The target is the bacterial flagellar assembly factor FliW.

Target sequence: MRSEMTLGGEKVMTNTAVGAETDHKTTLKVKQKDIIRFDEGILGFPNSHSYILIPHEPGSPFAWLQSVDEDNLAFLLINPAIVKPDYVVKLPQEVTKDLKLTDVSDGLVLAIVVVPEDPRKMRMNLRAPVVINTRERLGRQVVLEDTSLEIRYPILSEEEQAKQY

Starting minibinder: MSKLEKEIKEIIEKYYQKFEESAKNNGSYREGMRIALDAVEELAEKLGIGGKDLKDRKARINLFLAIYSLFIELNKQ

The two are predicted to dock like this:
């Protein structure tokens, strides 16, 4: 019960279901160079600091942010520009400095996906994106000051959420 | 092939045809996601993962990602 009631809709989706065919556990091979360091962790999970970013599929906007510290902790992320092309993130200078972002092309902005009972109603958190320096392998979840940014921004339009009969 | 496996294959093929048609008509990424979610809804009934508990909800999300990945992969060929 309490695990289903995680605040902020941070459902932990593990990769075990992807490998459900035979093994009781799937061991991920993690190279040190692939690890992204989150010195402050993710909101609600301040003690997990080492993550890997696993793209879902070439051409897909989704990726998993999988904790190396906690095997059952992963966040589903989406490229928010696919849904909201006018989404702009203005990072405080402190965040830019902490991430060592000297070239904007090294920066990757992703939104955490919240999935309710009906996956057609999936939402993304535009207020607190995950920002990654892909060159330096540093990451941070940044709570933006613009309070008009939605924590539960719809990924599908109302028409797209309707069943097709 | 079992009856269930045949039914699953037919569902996947039906929705892949819709996905392929949408892609040919310059459909959006979101339209492709919706088609994959339609497939998941139909498959969830056959697979017994339509419940409201966390286990079934996780299974449906993982199935969605698997189906969407399959459709993207097939459409590249």
């Amino acid at each position: 019960m309490r695990s289903e009631m995680t605040l902020g809709g941070e459902k932990v989706m593990t990769n075990t279901a992807v490998g459900a065919e035979t093994d009781h556990k799937t061991t991920l091979k993690v190279k040190q160079k692939d690890i992204i360091r989150f010195d402050e962790g993710i909101l609600g999970f301040p003690n997990s600091h080492s993550y890997i970013l696993i793209p879902h599929e070439p051409g897909s906007p989704f990726a998993w942010l999988q904790s190396v510290d906690e095997d059952n902790l992963a966040f589903l992320l989406i490229n928010p520009a696919i849904v909201k092309p006018d989404y702009v993130v203005k990072l405080p200078q402190e965040v830019t400095k902490d991430l060592k972002l000297t070239d904007v092309s090294d920066g990757l902005v992703l939104a955490i996906v919240v999935v309710p009972e009906d996956p057609r109603k999936m939402r993304m958190n535009l207020r607190a994106p995950v920002v990654i320096n892909t060159r330096e392998r540093l990451g941070r979840q940044v709570v933006l000051e613009d309070t008009s940014l939605e924590i539960r921004y719809p990924i599908l339009s109302e028409e797209e959420q309707a069943k097709q009969y | 092939m079992s009856k269930l496996e045949k039914e699953i294959k037919e569902i996947i093929e039906k929705y892949y045809q819709k996905f392929e048609e949408s892609a040919k008509n310059n459909g959006s990424y979101r339209e492709g996601m919706r088609i994959a979610l339609d497939a998941v809804e139909e498959l969830a009934e056959k697979l017994g993962i339509g419940g409201k508990d966390l286990k079934d909800r996780k299974a449906r999300i993982n199935l969605f990602l698997a189906i969407y990945s399959l459709f993207i992969e097939l459409n590249k060929q």

All structures and binding effects here are computed rather than measured, and they may be mistaken.

Probably, Phe64→Tyr leaves the binder holding the target much less tightly. Phe64, in the binder's third helix, rests against the target's Phe62, and the variant cannot be placed reliably on FliW. The added hydroxyl may be costly to bury in this nonpolar spot. The starting design remains the parent sequence.

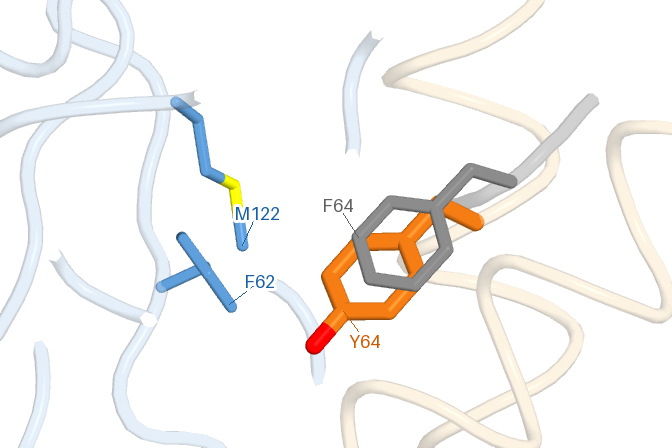
Phe64→Tyr beside the target's Phe62 and Met122, with the old side chain gray, the new one orange and target residues blue. The close-ups each come from a single predicted structure, whose polar contacts are dashed; the text goes by what most predictions agree on, which may be fewer bonds.

What Asp38→Ala does to predicted binding is weaken it. Asp38, in the second helix, forms a salt bridge with the target's Arg120. Alanine offers that arginine nothing polar, which may be why the model finds no dependable complex. The change is dropped.

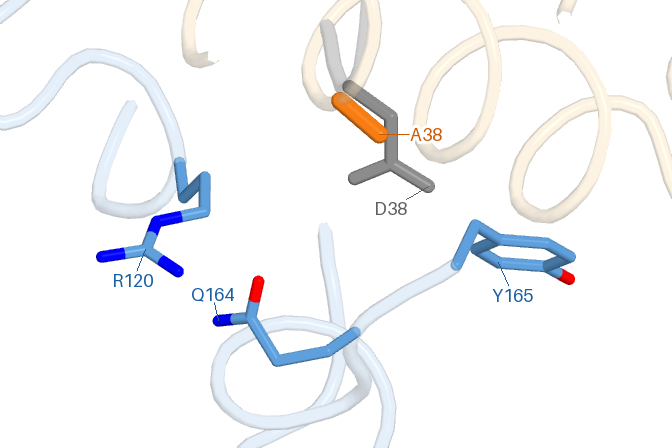
Asp38→Ala near the target's Arg120, Gln164 and Tyr165.

The Leu54→Pro variant is thought to be less able to bind, and is discarded. Leu54 only grazes the target's Lys11, so there is little contact to lose. The variant's placement is uncertain, perhaps because proline distorts the third helix.

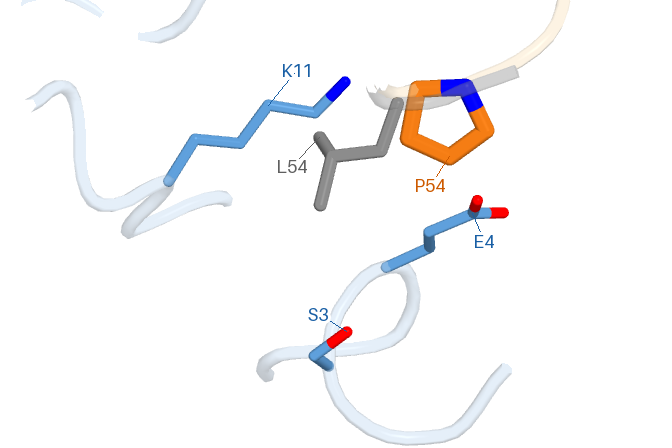
Leu54→Pro laid onto the parent's pose, near the target's Ser3, Glu4 and Lys11.

For Asp38→Asn + Leu54→Glu + Asn62→Met, the computed verdict is an impaired binder. Asparagine removes the charge that pairs with the target's Arg120, while binder positions 54 and 62 have only glancing contacts to lose. No clear complex emerges, no single change can be blamed, and the parent stands.

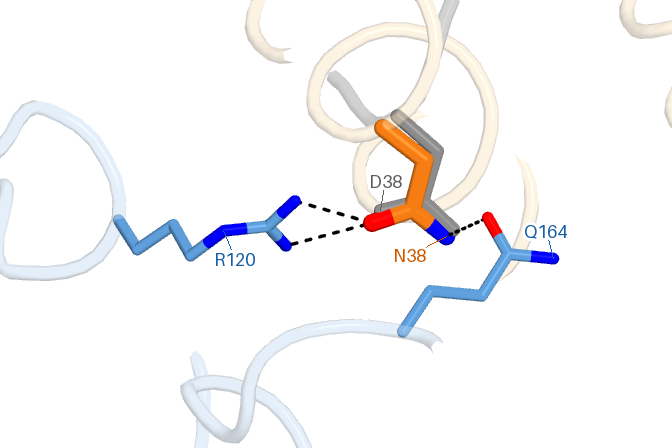
Asp38→Asn near the target's Arg120 and Gln164.

With Arg30→Lys + Met33→Arg + Arg57→Tyr + Lys58→Arg, predicted binding deteriorates. The original residues touch the target's Leu156, Phe62, Glu117 and Met13, respectively, and the variant has no trustworthy position. Putting a charge beside the target's aromatic Phe62 is a plausible culprit. None of the changes is kept.

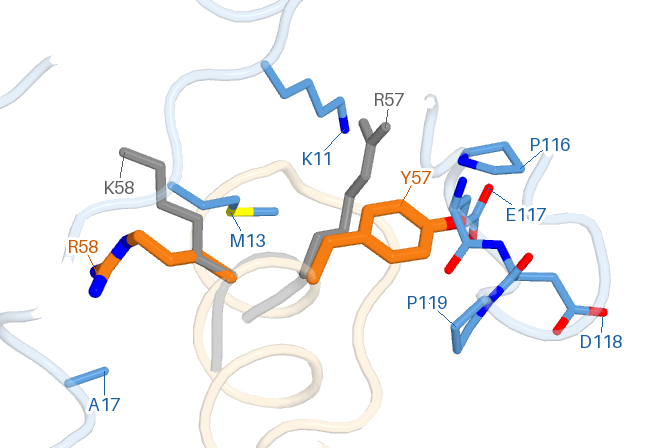
Arg57→Tyr + Lys58→Arg laid onto the parent's pose, near the target's Lys11, Met13 and Glu117.

Leu65→Gly probably leaves the binder gripping far less tightly, and is rejected. Leu65 nestles against the target's His56, Phe62 and Trp64, with a backbone hydrogen bond to that histidine. Glycine would empty this aromatic pocket and loosen the helix, which could explain the lack of a reliable complex.

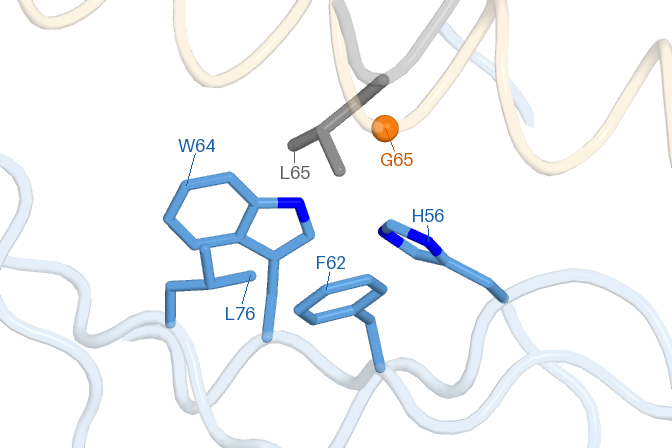
Leu65→Gly among the target's His56, Phe62, Trp64 and Leu76.

The predicted effect of Asp38→Ser is to strengthen binding greatly. Serine gives up the salt bridge to the target's Arg120 and makes no stable contact itself. Elsewhere, binder Tyr29 and Arg57 gain hydrogen bonds to the backbone of the target's Gly59 and Val115. Since alanine fared worse, losing the charge seems insufficient, and a small polar group may let the binder seat better. This becomes the parent sequence.

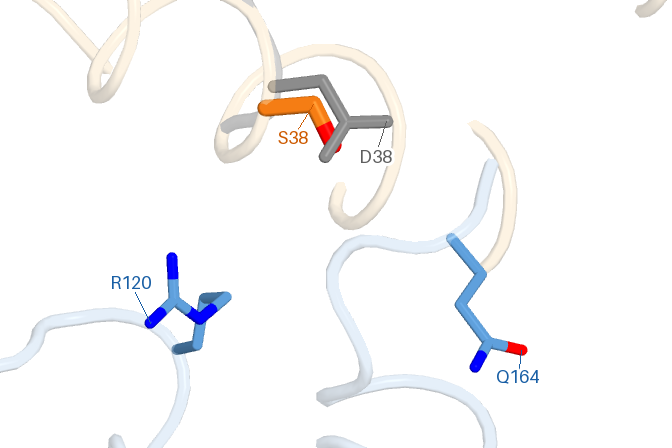
Asp38→Ser near the target's Arg120 and Gln164.

The Tyr29→Trp + Arg34→His variant is expected to be less able to bind. Binder His34 reaches more of the target's tail, but Trp29 loses the hydrogen bond to the target's Gly59, and binder Arg57 loses its bond to the target's Val115. Those backbone bonds may matter more than the added surface. The parent is retained.

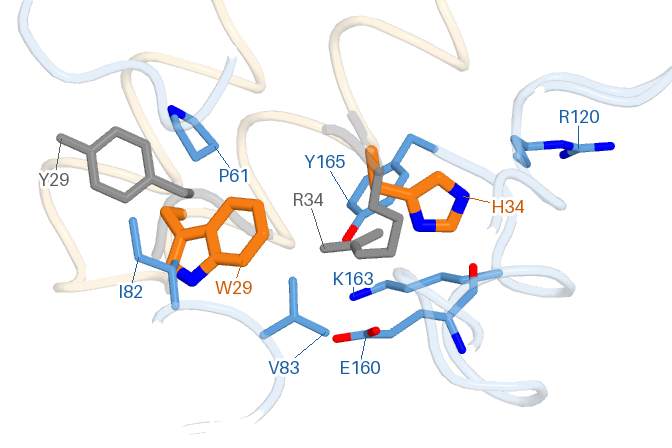
Tyr29→Trp + Arg34→His with the target's Pro61, Ile82, Glu160 and Tyr165.

On Arg34→Phe + Leu37→Ile + Arg57→Glu + Arg60→Tyr, the predicted verdict is a severely impaired binder, with no convincing complex. In the parent, Arg57 and Arg60 donate hydrogen bonds to the backbone of the target's Val115 and Glu117. Replacing both, and bringing a negative charge to that acidic loop, likely contributes. The step is discarded.

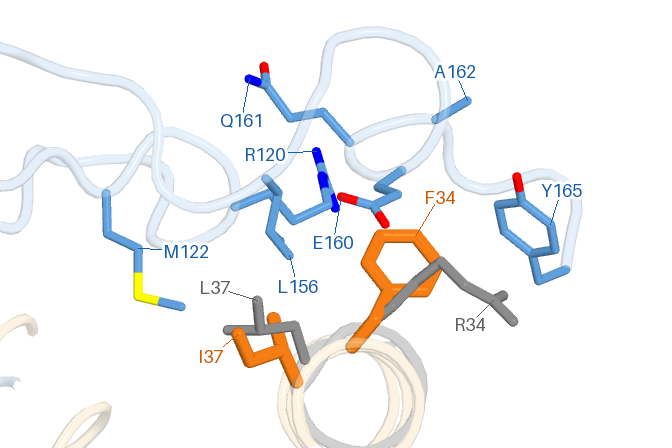
Arg34→Phe + Leu37→Ile laid onto the parent's pose, near the target's Arg120, Met122 and Tyr165.

With Arg30→Gln + Leu65→Glu + Tyr68→Val + Lys76→Pro, modelled binding falls sharply. The new contacts are uncertain, but the changes would remove a salt bridge to the target's Glu160, charge the aromatic pocket, shrink the cover over the target's Pro61 and Phe62, and put proline in a helix. Any could hurt, and none carries forward.

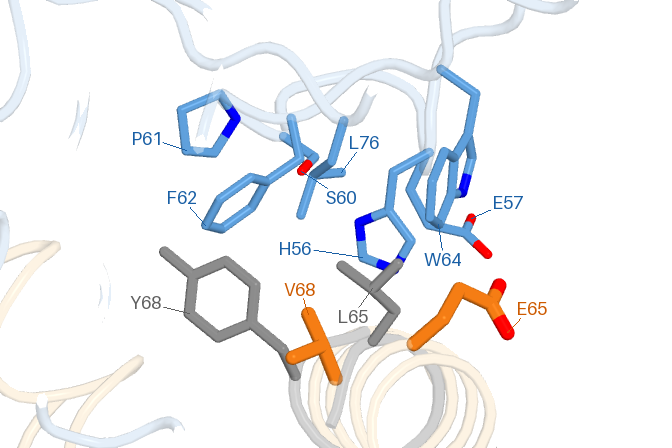
Leu65→Glu + Tyr68→Val laid onto the parent's pose, near the target's His56, Pro61, Phe62 and Trp64.

Probably, Tyr29→Gln + Arg30→Lys + Arg34→Leu + Lys58→Arg leaves the binder holding more tightly. Gln29 preserves the hydrogen bond to the target's Gly59, and Lys30 the salt bridge to its Glu160. Leu34 adds nonpolar contact with the target's Leu156 while staying against its Tyr165, and Arg58 makes no lasting contact. Keeping the polar anchors while adding hydrophobic contact may explain the gain. All four enter the parent sequence.

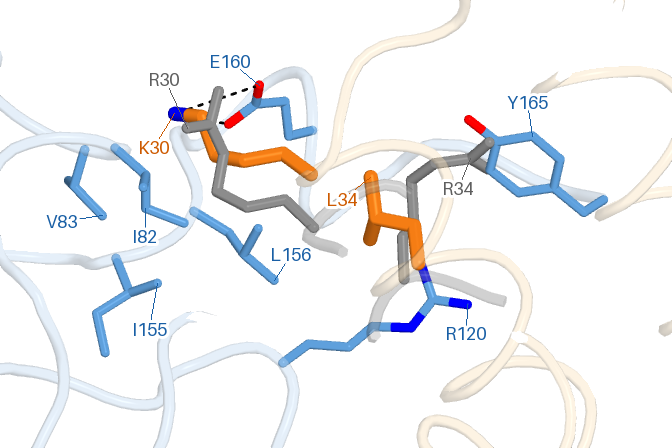
Arg30→Lys + Arg34→Leu near the target's Leu156, Glu160 and Tyr165.

What Ile61→Val + Asn62→Lys does to computed binding is weaken it greatly. The binder docks differently: position 61 leaves the target's Val115 and Pro119 for its Pro61, and binder Lys62 pairs with the target's Glu160. That new salt bridge apparently cannot make up for the original fit, so the parent stays.

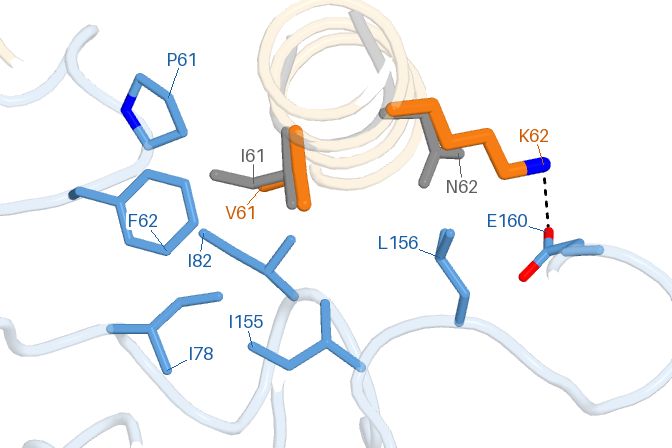
Ile61→Val + Asn62→Lys near the target's Pro61 and Glu160, with the old binder laid onto the new pose.

The Met33→Ile + Ile61→Val + Asn62→Lys variant is thought to be much less able to bind. The binder again sits differently, with position 33 moving from the target's Phe62 to its Trp64 and Val115. The pair shared with the previous step is the likely cause, and this variant is also dropped.

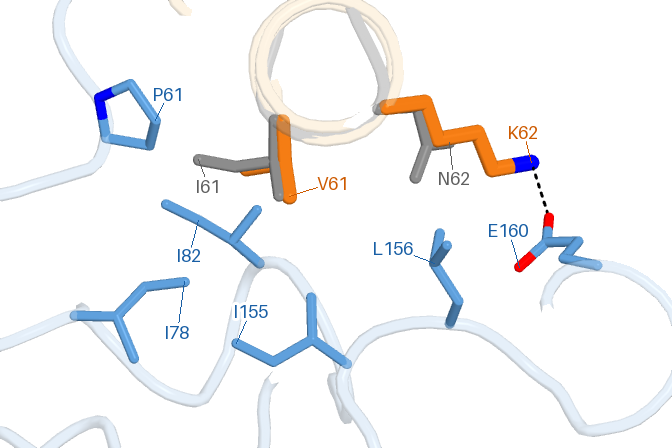
Ile61→Val + Asn62→Lys near the target's Pro61, Ile82 and Glu160, with the old binder laid onto the new pose.

For Lys18→Arg + Gln29→His + Leu37→Ala + Ile72→Gly, the modelled verdict is a heavily impaired binder. His29 loses the bond to the target's Gly59, Ala37 no longer reaches its Met122, and Gly72 gives up its Glu57 and Ser60. The binder shifts, breaking the polar links that its Ser38 and Glu41 make to the target's Arg120 in the parent. The larger side chains may act as braces, and the parent keeps them.

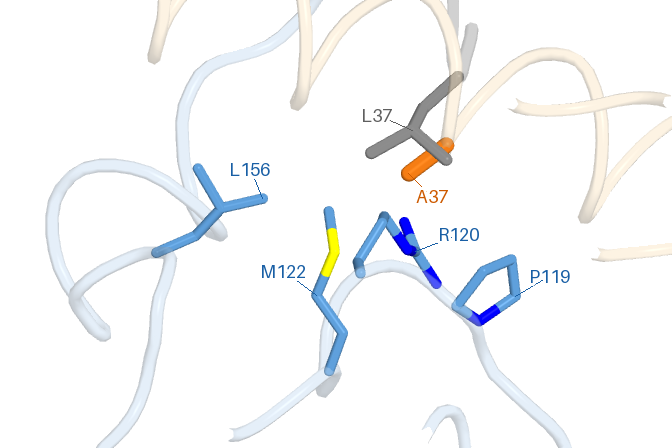
Leu37→Ala beside the target's Pro119, Arg120 and Met122.

With Asp56→His + Glu73→Lys, predicted binding improves. Binder Glu73 sits close to the like-charged Glu57 of the target, whereas lysine rests against it. Relief of that repulsion is the likeliest explanation, since binder position 56 makes no consistent contact before or after, though neither change is tried alone. Both join the parent sequence.

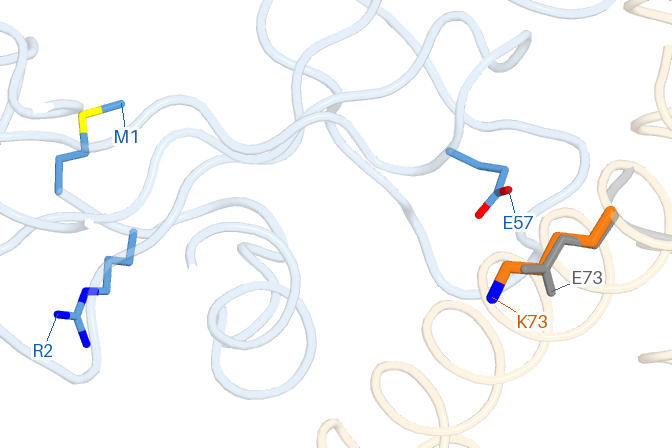
Glu73→Lys near the target's Met1, Arg2 and Glu57.

Lys30→Trp + Met33→Phe + Leu65→Val + Lys73→Thr probably leaves the binder attached far less tightly, with no dependable placement. The step removes lysines facing the target's Glu160 and Glu57, may crowd its Phe62, and shortens the side chain in the aromatic pocket. Their shares cannot be separated, and all are rejected.

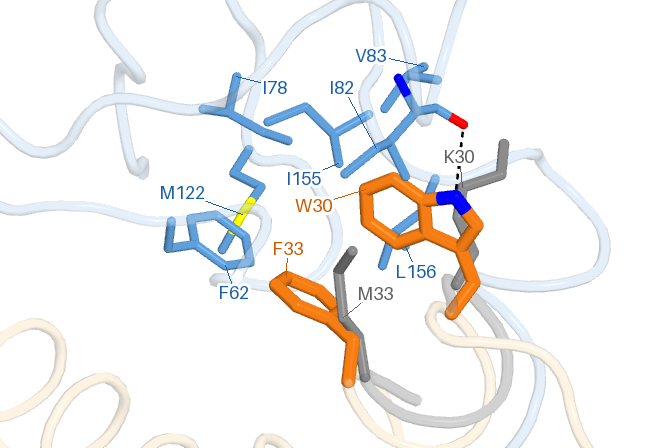
Lys30→Trp + Met33→Phe laid near the target's Phe62, Ile82 and Leu156.

What Lys18→Ile + Gly32→Gln + Met33→Ile does to expected binding is strengthen it. Ile18, in the first helix, still touches the target's Tyr165, Ile33 still meets its Phe62, and Gln32 has no stable contact. Some other contacts with the target's Tyr165 disappear, so the interface does not explain the gain; replacing glycine may steady the second helix. All three changes are kept.

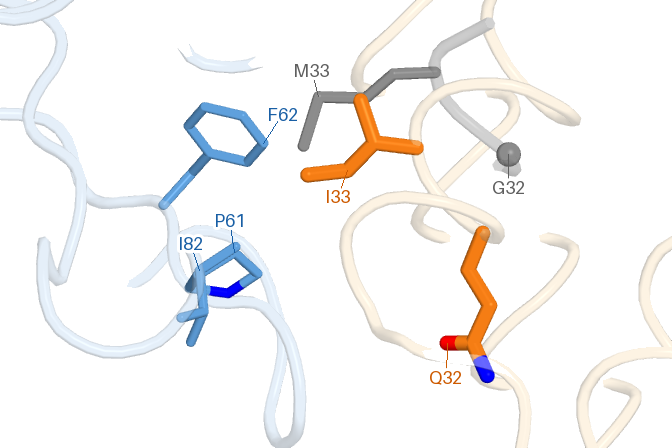
Gly32→Gln + Met33→Ile near the target's Pro61, Phe62 and Ile82.

That variant is the best design overall, predicted to bind far better than the start and modelled with a confident interface: MSKLEKEIKEIIEKYYQIFEESAKNNGSQKEQILIALSAVEELAEKLGIGGKDLKHRRARINLFLAIYSLFIKLNKQ

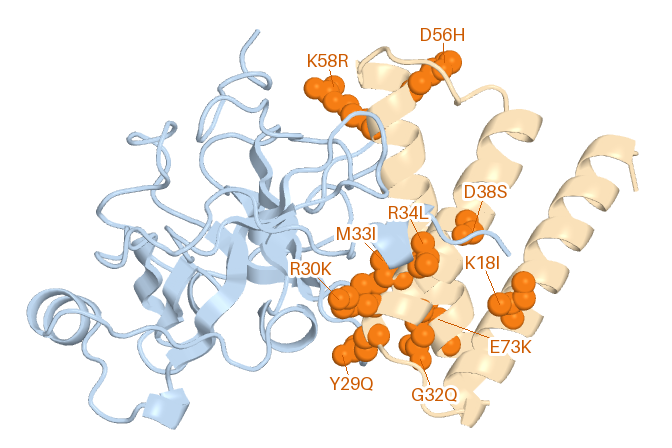
The final complex, with the target pale blue, the binder pale orange and side chains that differ from the start as orange spheres.

The predictions favor a hydrophobic core against the target's His56, Pro61, Phe62 and Trp64, supplied by binder Ile33, Phe64, Leu65 and Tyr68. Binder Leu37 and Ile61 extend it toward the target's Met122 and Val115, and Ile18 and Leu34 cover the target's Tyr165.

Around that core, they favor hydrogen-bond donors at binder positions 29 and 60 for the backbone of the target's Gly59 and Glu117, and lysines at 30 and 73 for its Glu160 and Glu57. The target's Arg120 is best met by binder Ser38 and Glu41.

They disfavor a hydroxyl at binder position 64, glycine at 65, alanine at 38, proline at 54, and Val61 paired with Lys62. With less certainty, because the changes come in groups, they also argue against charging or shrinking the core and against facing the target's acidic residues with more acids.